# Designing a minibinder against a BrnT family toxin

The target is a bacterial toxin of the BrnT family.

Target sequence: MDFEFEWDLEKAGRNIDKHGIAFEEAATLFAIDPNSITLLDPRGDFGEERYIEIGFSDRGRLLVVVYTERNECIRIISARRPTPQEARHYDQG

Starting minibinder sequence: QPQLPTLAEIRSSNVNLSETIKSILDNQGGFTKKSVEKQYFALVEAYLKEKDDMSSEDTLKFFFFAFAIKRWIRSQ

The predicted pose of the binder on its target:
Amino acid sequence: MDFEFEWDLEKAGRNIDKHGIAFEEAATLFAIDPNSITLLDPRGDFGEERYIEIGFSDRGRLLVVVYTERNECIRIISARRPTPQEARHYDQG
Amino acid sequence: QPQLPTLAEIRSSNVNLSETIKSILDNQGGFTKKSVEKQYFALVEAYLKEKDDMSSEDTLKFFFFAFAIKRWIRSQ
Repeated sequence: MDFEFEWDLEKAGRNIDKHGIAFEEAATLFAIDPNSITLLDPRGDFGEERYIEIGFSDRGRLLVVVYTERNECIRIISARRPTPQEARHYDQG
Repeated sequence: QPQLPTLAEIRSSNVNLSETIKSILDNQGGFTKKSVEKQYFALVEAYLKEKDDMSSEDTLKFFFFAFAIKRWIRSQ
């Protein structure tokens, strides 16, 4: 039962260019924020559900991370800063 | 009280993380949510202190284990 993190290197580079967030930082959210929120991403399709995790990274900033989970592997798709509404969802719980 | 591995043990590779996770999931050591939560927070605190001196390999071991434990806690 091994969990691993993975991502597409080209997407990771684009995410830094667009959002200033490395996927390495995004991954820390899954490990260190006990209060992170998991939501089903409505943009998922048949056979591949997408999830959204909202929580703090190990740099102390709140992130929104879109990912999939398959075969006990978490694939990070994108990471960005939250909107004010998303930040309020995290605060409320 | 059954004990989770420390960050030092995770980094040293003296621990089979997959087997440790399995034993916790199967409750082979009599783990409680409260005890695991307390130890999880201690593990995260140790990570935050040591992260700048950790290799990529050690960091991935920590993420793998910590995430599995966090999910177990949330399922209790």

Every structure and outcome here comes from computational prediction, and none from measured binding.

## Candidate 1: F67K

The starting design is the first template. F67K puts lysine in the binder's fourth helix, replacing a phenylalanine that rests against target F30 and I74. Given this mutation, the candidate is expected to fall short of the template in binding, and it is set aside.

No reliable bound arrangement emerges. A likely reason is that a charged group is costly to bury among nonpolar side chains.

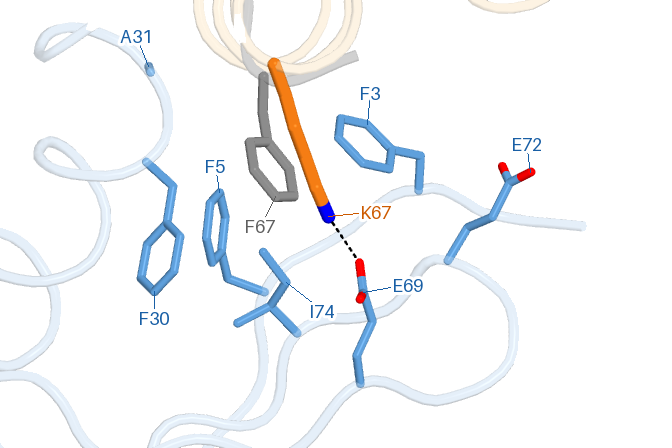
F67K near target F30 and I74, with the old side chain in gray, the new one in orange and target residues in blue. In every panel, a dashed line is a polar contact in that particular model; the description keeps to bonds found in a majority of the models.

## Candidate 2: R71K

One turn along helix 4, binder R71 forms a salt bridge with target E69. After R71K, the predicted affinity is about the same, so the template keeps its arginine.

Lysine makes the same salt bridge, which suggests that either positive side chain can serve here.

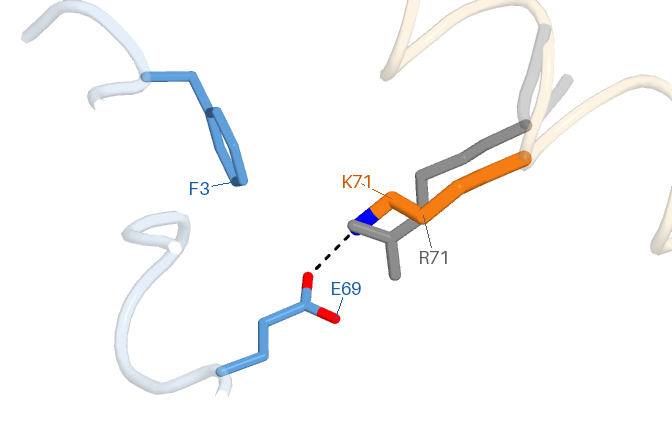
R71K beside target E69 and F3.

## Candidate 3: A68P

A68P replaces a helix 4 alanine that has no consistent contact with the target. Once proline is in place, binding is expected to decrease relative to the template, and alanine stays.

The binder can no longer be placed with confidence. Proline lacks the backbone hydrogen needed for helical hydrogen bonding, so it probably distorts the helix that positions the neighboring contact residues.

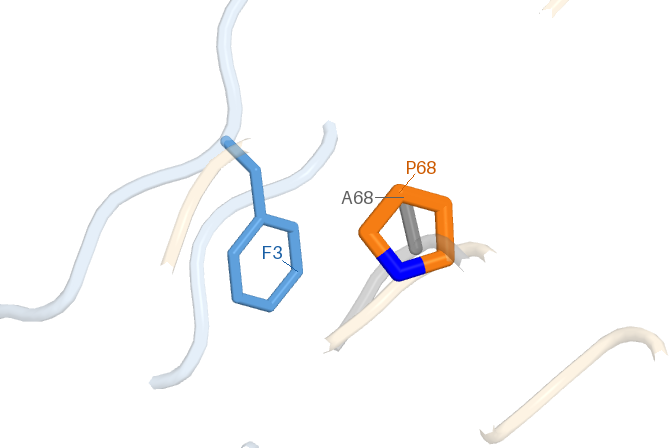
A68P with target F3.

## Candidate 4: F67L

F67L exchanges the binder ring lying against target F30 and I74 for leucine. The mutation is predicted to roughly preserve affinity, and the template is unchanged.

Leucine still meets target F30 and touches F3 in place of I74. Taken with the lysine result, this suggests the position needs hydrophobic character but can do without an aromatic ring.

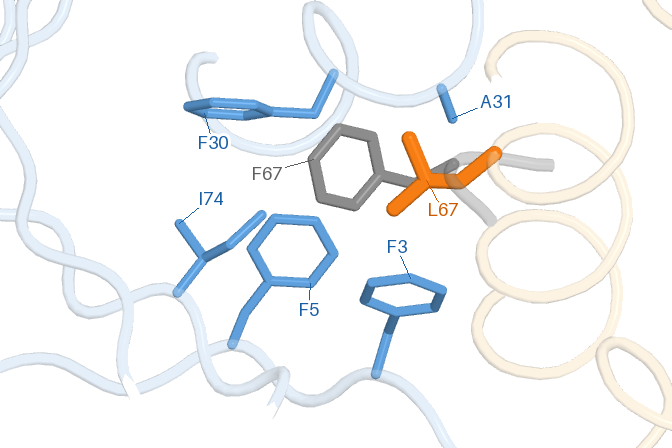
F67L among target F3, F30 and I74.

## Candidate 5: F63A

Binder F63, also in helix 4, presses against target F5, A27, T28 and A31. F63A trims it to a methyl group. If the binder is given this mutation, it is predicted to bind far better, and this candidate becomes the template.

Alanine reaches only target F5 and A27, and binder L48 loses target D58. However, binder L60 now meets target F5 and W7, and binder F64 also gains F5. The large ring may have been propping the surfaces apart, keeping its neighbors from settling in.

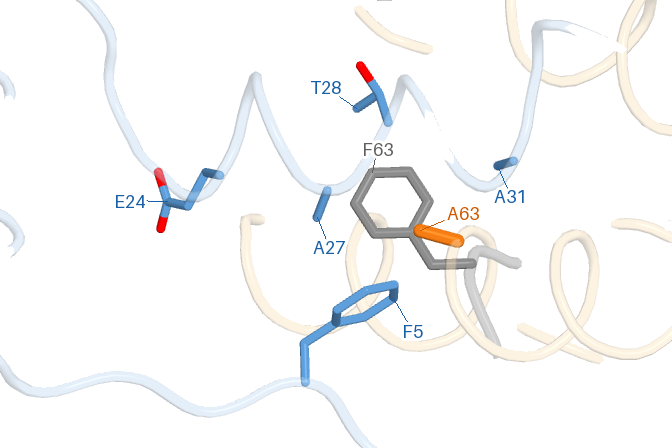
F63A facing target F5, A27, T28 and A31.

## Candidate 6: R74N

R74N shortens an arginine near the end of helix 4. That arginine hydrogen-bonds to the target backbone at P34 and S36 and to the S36 side chain, and forms a salt bridge with target E53. Given R74N, the candidate is expected to bind less well than the template, and it is dropped.

Asparagine makes no lasting contact, probably because it cannot reach these partners. Elsewhere, binder L60 loses target F5 and binder F64 loses target I74, while binder L48 regains target D58.

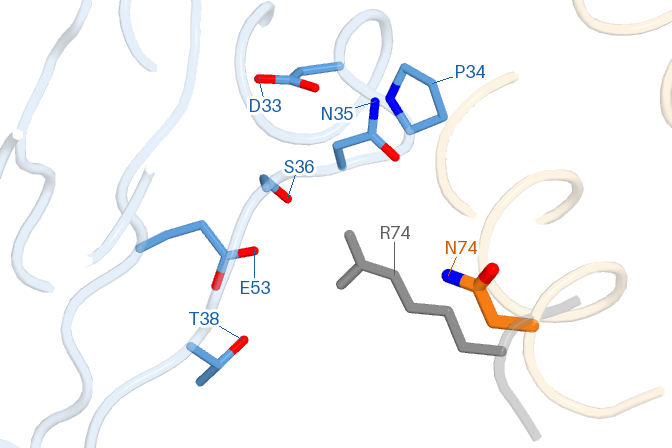
R74N near target P34, S36 and E53.

## Candidate 7: Y40F/S56N

Y40F alters a helix 3 tyrosine that hydrogen-bonds to the backbone of target A31, and S56N alters a helix 4 serine that grazes target E24. After Y40F/S56N, the predicted affinity is far lower, and neither mutation is kept.

Phenylalanine only brushes target A31 and P34, asparagine rests against target E24, and binder F62 loses target I32. Removing the tyrosine hydroxyl and its hydrogen bond is a plausible cause, but the effects of the two mutations cannot be separated.

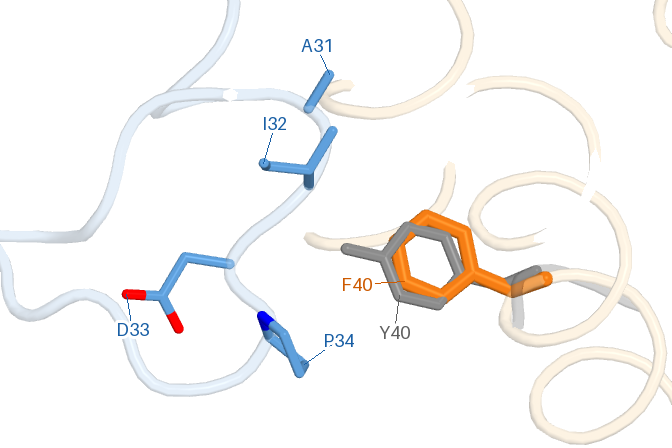
Y40F beside target A31 and P34.

## Candidate 8: R74Q

R74Q puts glutamine, one carbon longer than asparagine, in place of the arginine that reaches target P34, S36 and E53. Once this change is made, binding is expected to decrease, so arginine remains.

Glutamine manages only a glancing contact with target P34. Both amides can form hydrogen bonds, but they seem to lack the reach and the broad, charged donor group that suit this site.

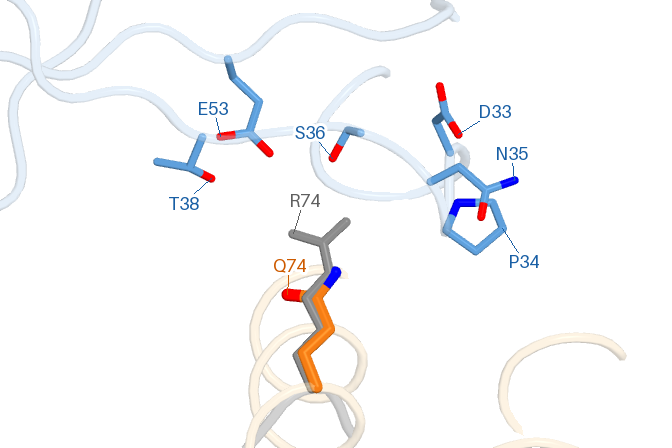
R74Q with target P34, S36 and E53.

## Candidate 9: A66K

Binder A66, in the middle of helix 4, sits against target A31. A66K swaps its methyl group for a long, charged chain. The mutation is predicted to lower affinity sharply and is not carried forward.

The modelled complex is too uncertain to show new contacts. Two alanines in contact imply a close approach, which probably leaves little room for lysine or for water around its charge.

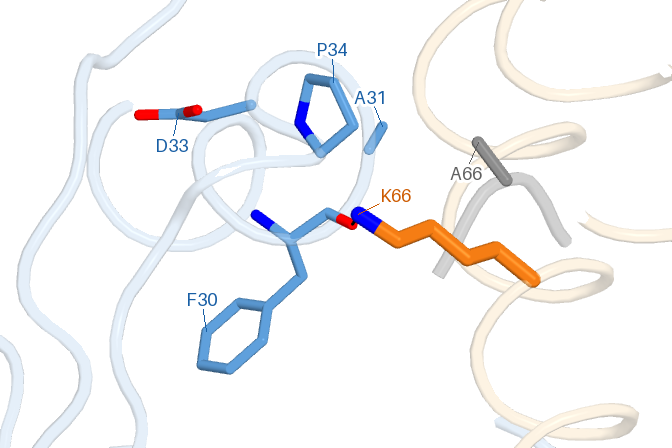
A66K near target F30, A31, D33 and P34.

## Candidate 10: L60W

L60W enlarges the helix 4 leucine that lies against target F5 and W7. With tryptophan here, the binder is predicted to bind far worse, and the template keeps leucine.

Tryptophan retains both partners and adds target E24 and A27. Meanwhile, binder F64 loses target F5, and binder R74 loses its hydrogen bond to the target P34 backbone. The bulky ring may nudge the helix out of position, gaining its own contacts at the expense of others.

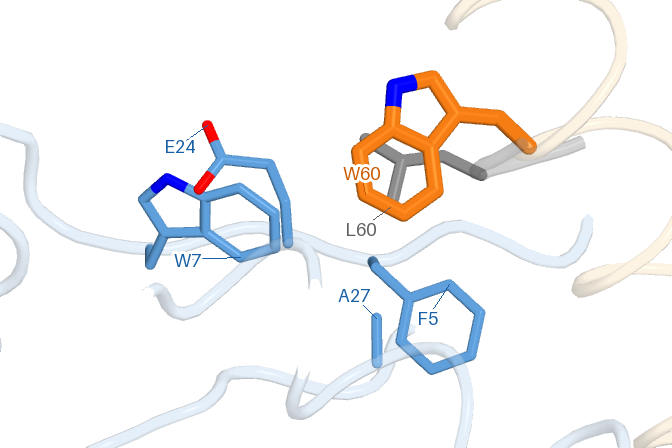
L60W among target F5, W7, E24 and A27.

## Candidate 11: Y47L/L60W

Y47L replaces a helix 3 tyrosine that touches target I32 and D58 and hydrogen-bonds to the latter. It comes with L60W, at the leucine facing target F5 and W7. Given both mutations, the candidate is expected to fall far short of the template in binding, and it is discarded.

No dependable binding geometry is found. Since L60W alone already carries a large predicted penalty, this pair says little about leucine at position 47.

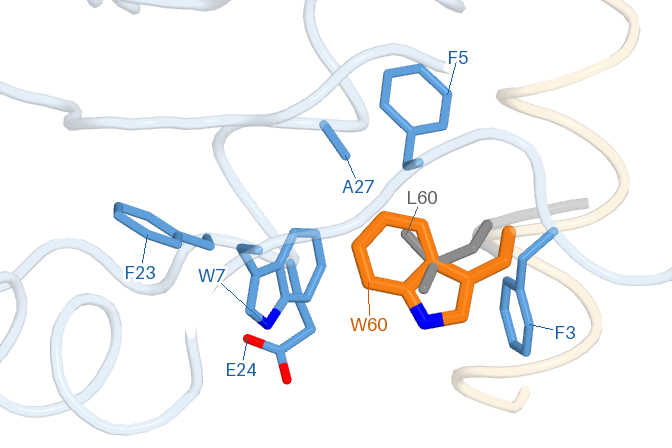
The L60W mutation of Y47L/L60W, near target F5, W7, E24 and A27.

## Candidate 12: F64W

F64W widens a helix 4 ring that contacts target F3, E4, F5, E72 and I74. After this mutation, the computed affinity is about the same, and the template stands.

Tryptophan touches only target E4 and F5. Since the other contacts go without evident cost, the phenylalanine's broad footprint may contribute less than it appears to.

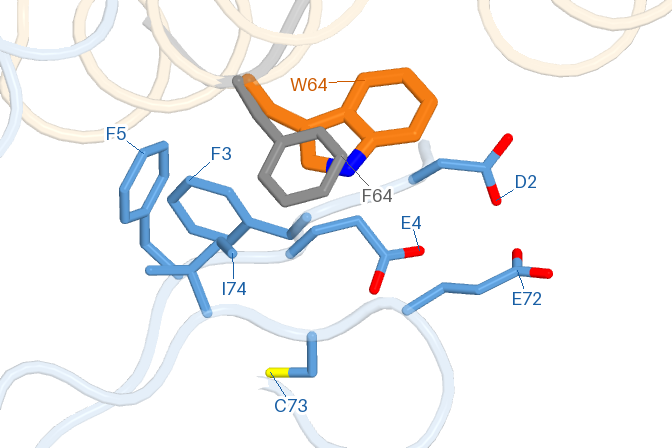
F64W with target F3, E4, F5, E72 and I74.

## Candidate 13: K70Q

Binder K70, in helix 4, hydrogen-bonds to the target backbone at L29, F30 and D33, as well as to target S36. Once K70Q is introduced, binding is expected to stay about level with the template, which retains lysine.

Glutamine bonds to the target backbone at F30 and A31 and leans on P34, so an alternative hydrogen-bond pattern may compensate. Binder F62 loses target I32, and binder R74 loses its salt bridge to target E53, hinting that neither contact is essential.

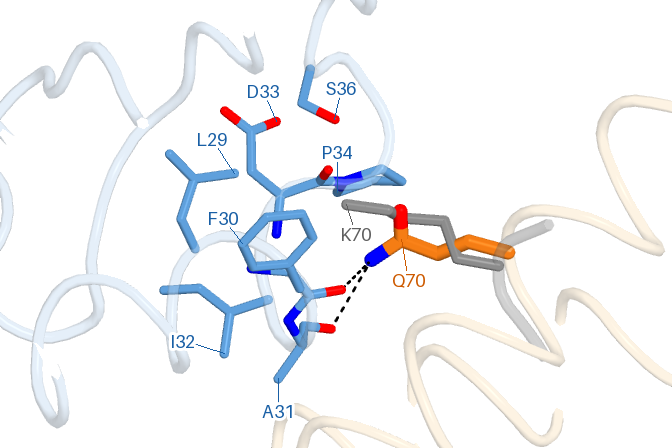
K70Q beside target L29, F30, A31, D33, P34 and S36.

## Candidate 14: F64A/F67L

F64A/F67L shrinks two helix 4 phenylalanines. The first contacts target F3, E4, F5, E72 and I74, and the second target F30 and I74. The pair is predicted to enhance affinity, and both mutations enter the template.

Alanine touches target F3, while leucine meets target F3, F30 and I74. Binder A68 and R71 also pick up F3, and binder L48 gains target D58. Less bulk may allow a closer fit. F67L alone was neutral on an earlier template, but F64A has no separate test, so the credit belongs to the pair.

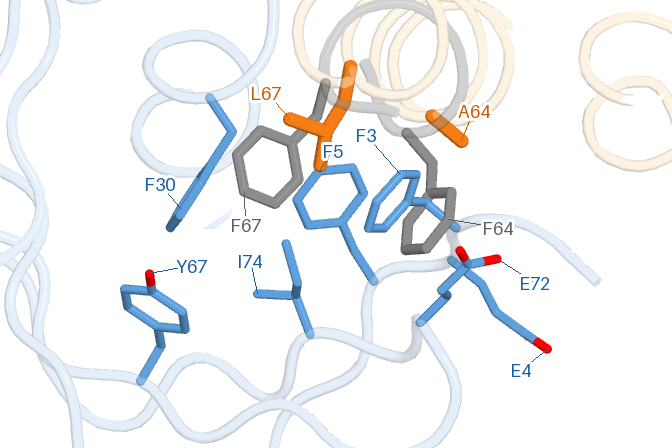
F64A/F67L among target F3, E4, F5, F30, E72 and I74.

## Candidate 15: A63W

In the current template, binder A63 touches target F5. A63W replaces it with the largest aromatic side chain. If the binder is given this mutation, it is expected to bind far worse, so alanine stays.

The prediction yields no trustworthy placement on the target. With both phenylalanine and tryptophan ranking far below alanine, the simplest inference is that space at position 63 is tight.

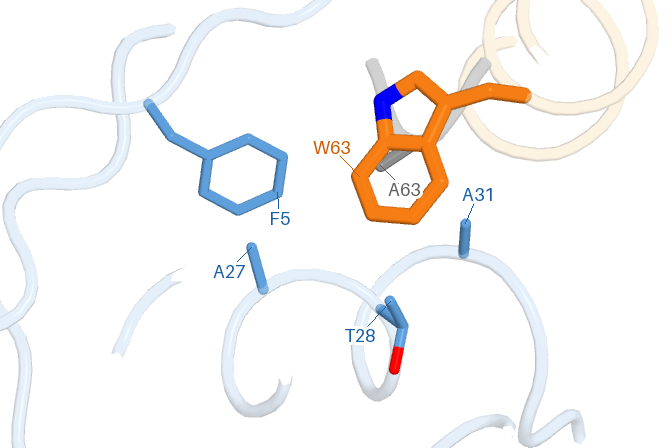
A63W facing target F5, A27, T28 and A31.

## Candidate 16: S18V

Binder S18, in helix 2, touches target D2 and hydrogen-bonds to the backbone of target F3. Given S18V, the candidate is expected to roughly equal the template in binding, and serine is retained.

Valine rests against target F3 without the hydrogen bond, while binder A68 and R71 lose their contacts with that residue. The new nonpolar contact may offset what is given up.

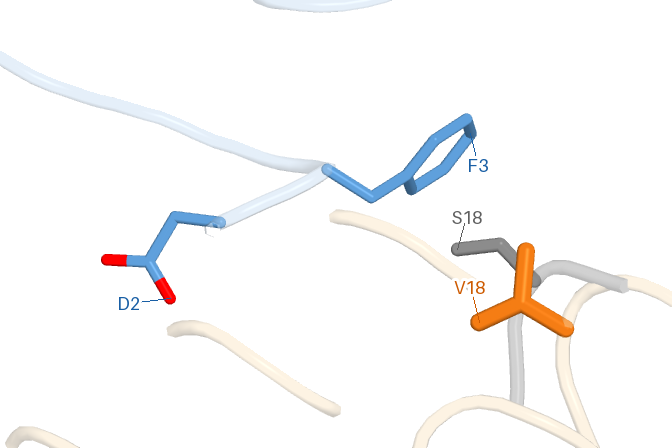
S18V next to target D2 and F3.

## Candidate 17: K51N

K51N puts a shorter, neutral side chain in helix 3, where lysine lies against target D58. After this mutation, the predicted affinity is essentially unchanged, and the template stays as it is.

Asparagine hardly reaches D58. Although lysine and aspartate carry opposite charges, their modelled contact is not a salt bridge, which may be why it is easy to spare.

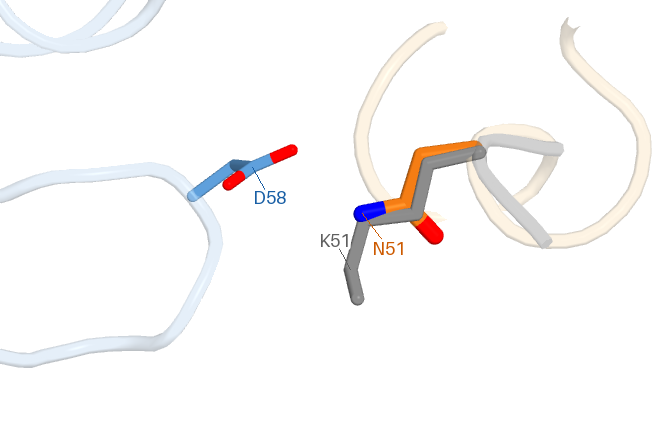
K51N beside target D58.

## Candidate 18: Y47R

Y47R places a positive charge in helix 3, where tyrosine contacts target I32 and both touches and hydrogen-bonds to target D58. Once arginine is in place, binding is expected to drop steeply, and the mutation is left behind.

Arginine forms a salt bridge with D58 but gives up I32. Binder K51 also loses target D58, binder K70 its bond to the target D33 backbone, and binder R71 its contact with target F3. A charge pair apparently cannot replace tyrosine's combination of nonpolar surface and hydrogen bonding.

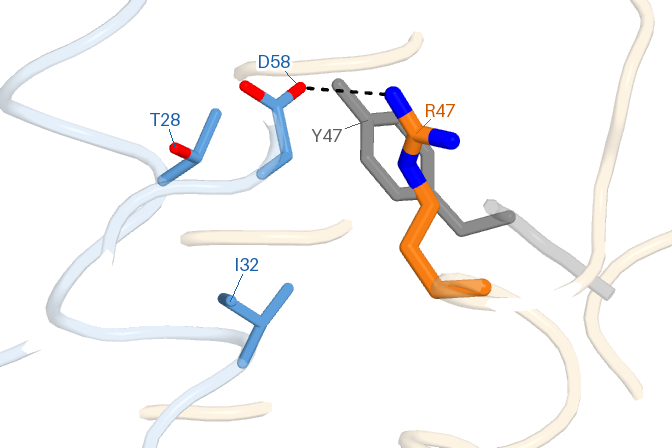
Y47R near target T28, I32 and D58.

## Candidate 19: L17P

L17P introduces proline in helix 2, at a leucine with no persistent target contact. With this mutation, the binder is predicted to bind better, and the candidate becomes the template.

Proline sits against target E4. Binder S18 gains hydrogen bonds to target E72 and, through its own backbone, to E4, while binder S56 gains one to target E24. Binder L67, A68 and R71 all lose target F3. Proline's rigid ring may hold the local backbone in a shape that presents S18 to the target.

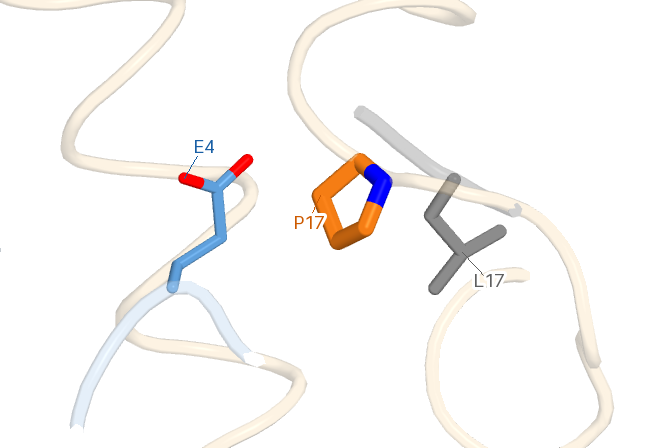
L17P with target E4.

## The resulting design

The best design overall is candidate 19, which carries L17P/F63A/F64A/F67L. It is predicted to bind far better than the start, and its interface is modelled with confidence.

Final sequence: QPQLPTLAEIRSSNVNPSETIKSILDNQGGFTKKSVEKQYFALVEAYLKEKDDMSSEDTLKFAAFALAIKRWIRSQ

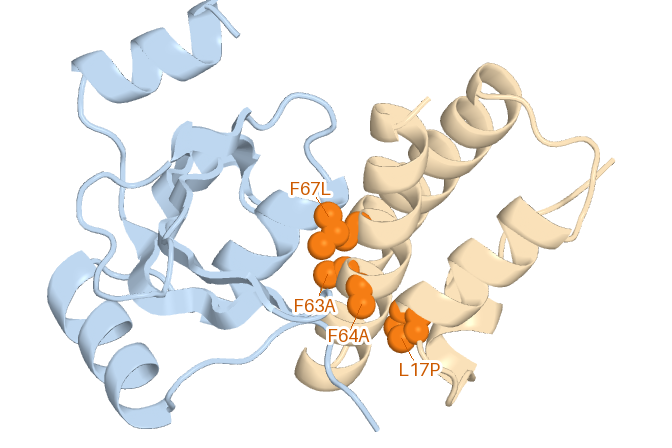
The whole final complex, with the target in pale blue, the binder in pale orange and the side chains that differ from the start as orange spheres.

## What this target wants from a binder

The predictions favor a compact, nonpolar face on binder helix 4. That means alanine at 63 against target F5, alanine at 66 against target A31, leucine at 60 against target W7, and a hydrophobic residue at 67 against target F30. Alanine at 64 is favored together with leucine at 67.

Around this face, they favor side chains that supply hydrogen bonds. Arginine at 74 reaches the target backbone at P34 and S36, and either lysine or glutamine at 70 engages it around F30. Tyrosine at 47 spans target I32 and D58, and tyrosine at 40 is probably worth keeping, though that evidence comes from a double mutation. Proline at 17 is favored beside target E4, while binder positions 18, 51 and 71 tolerate the replacements tried.

The predictions disfavor large rings at 60 and 63, lysine at 66 or 67, arginine at 47, shorter amides at 74, and proline within helix 4 at 68. Against this target, the fit of the whole helix appears to matter more than how much any one side chain touches.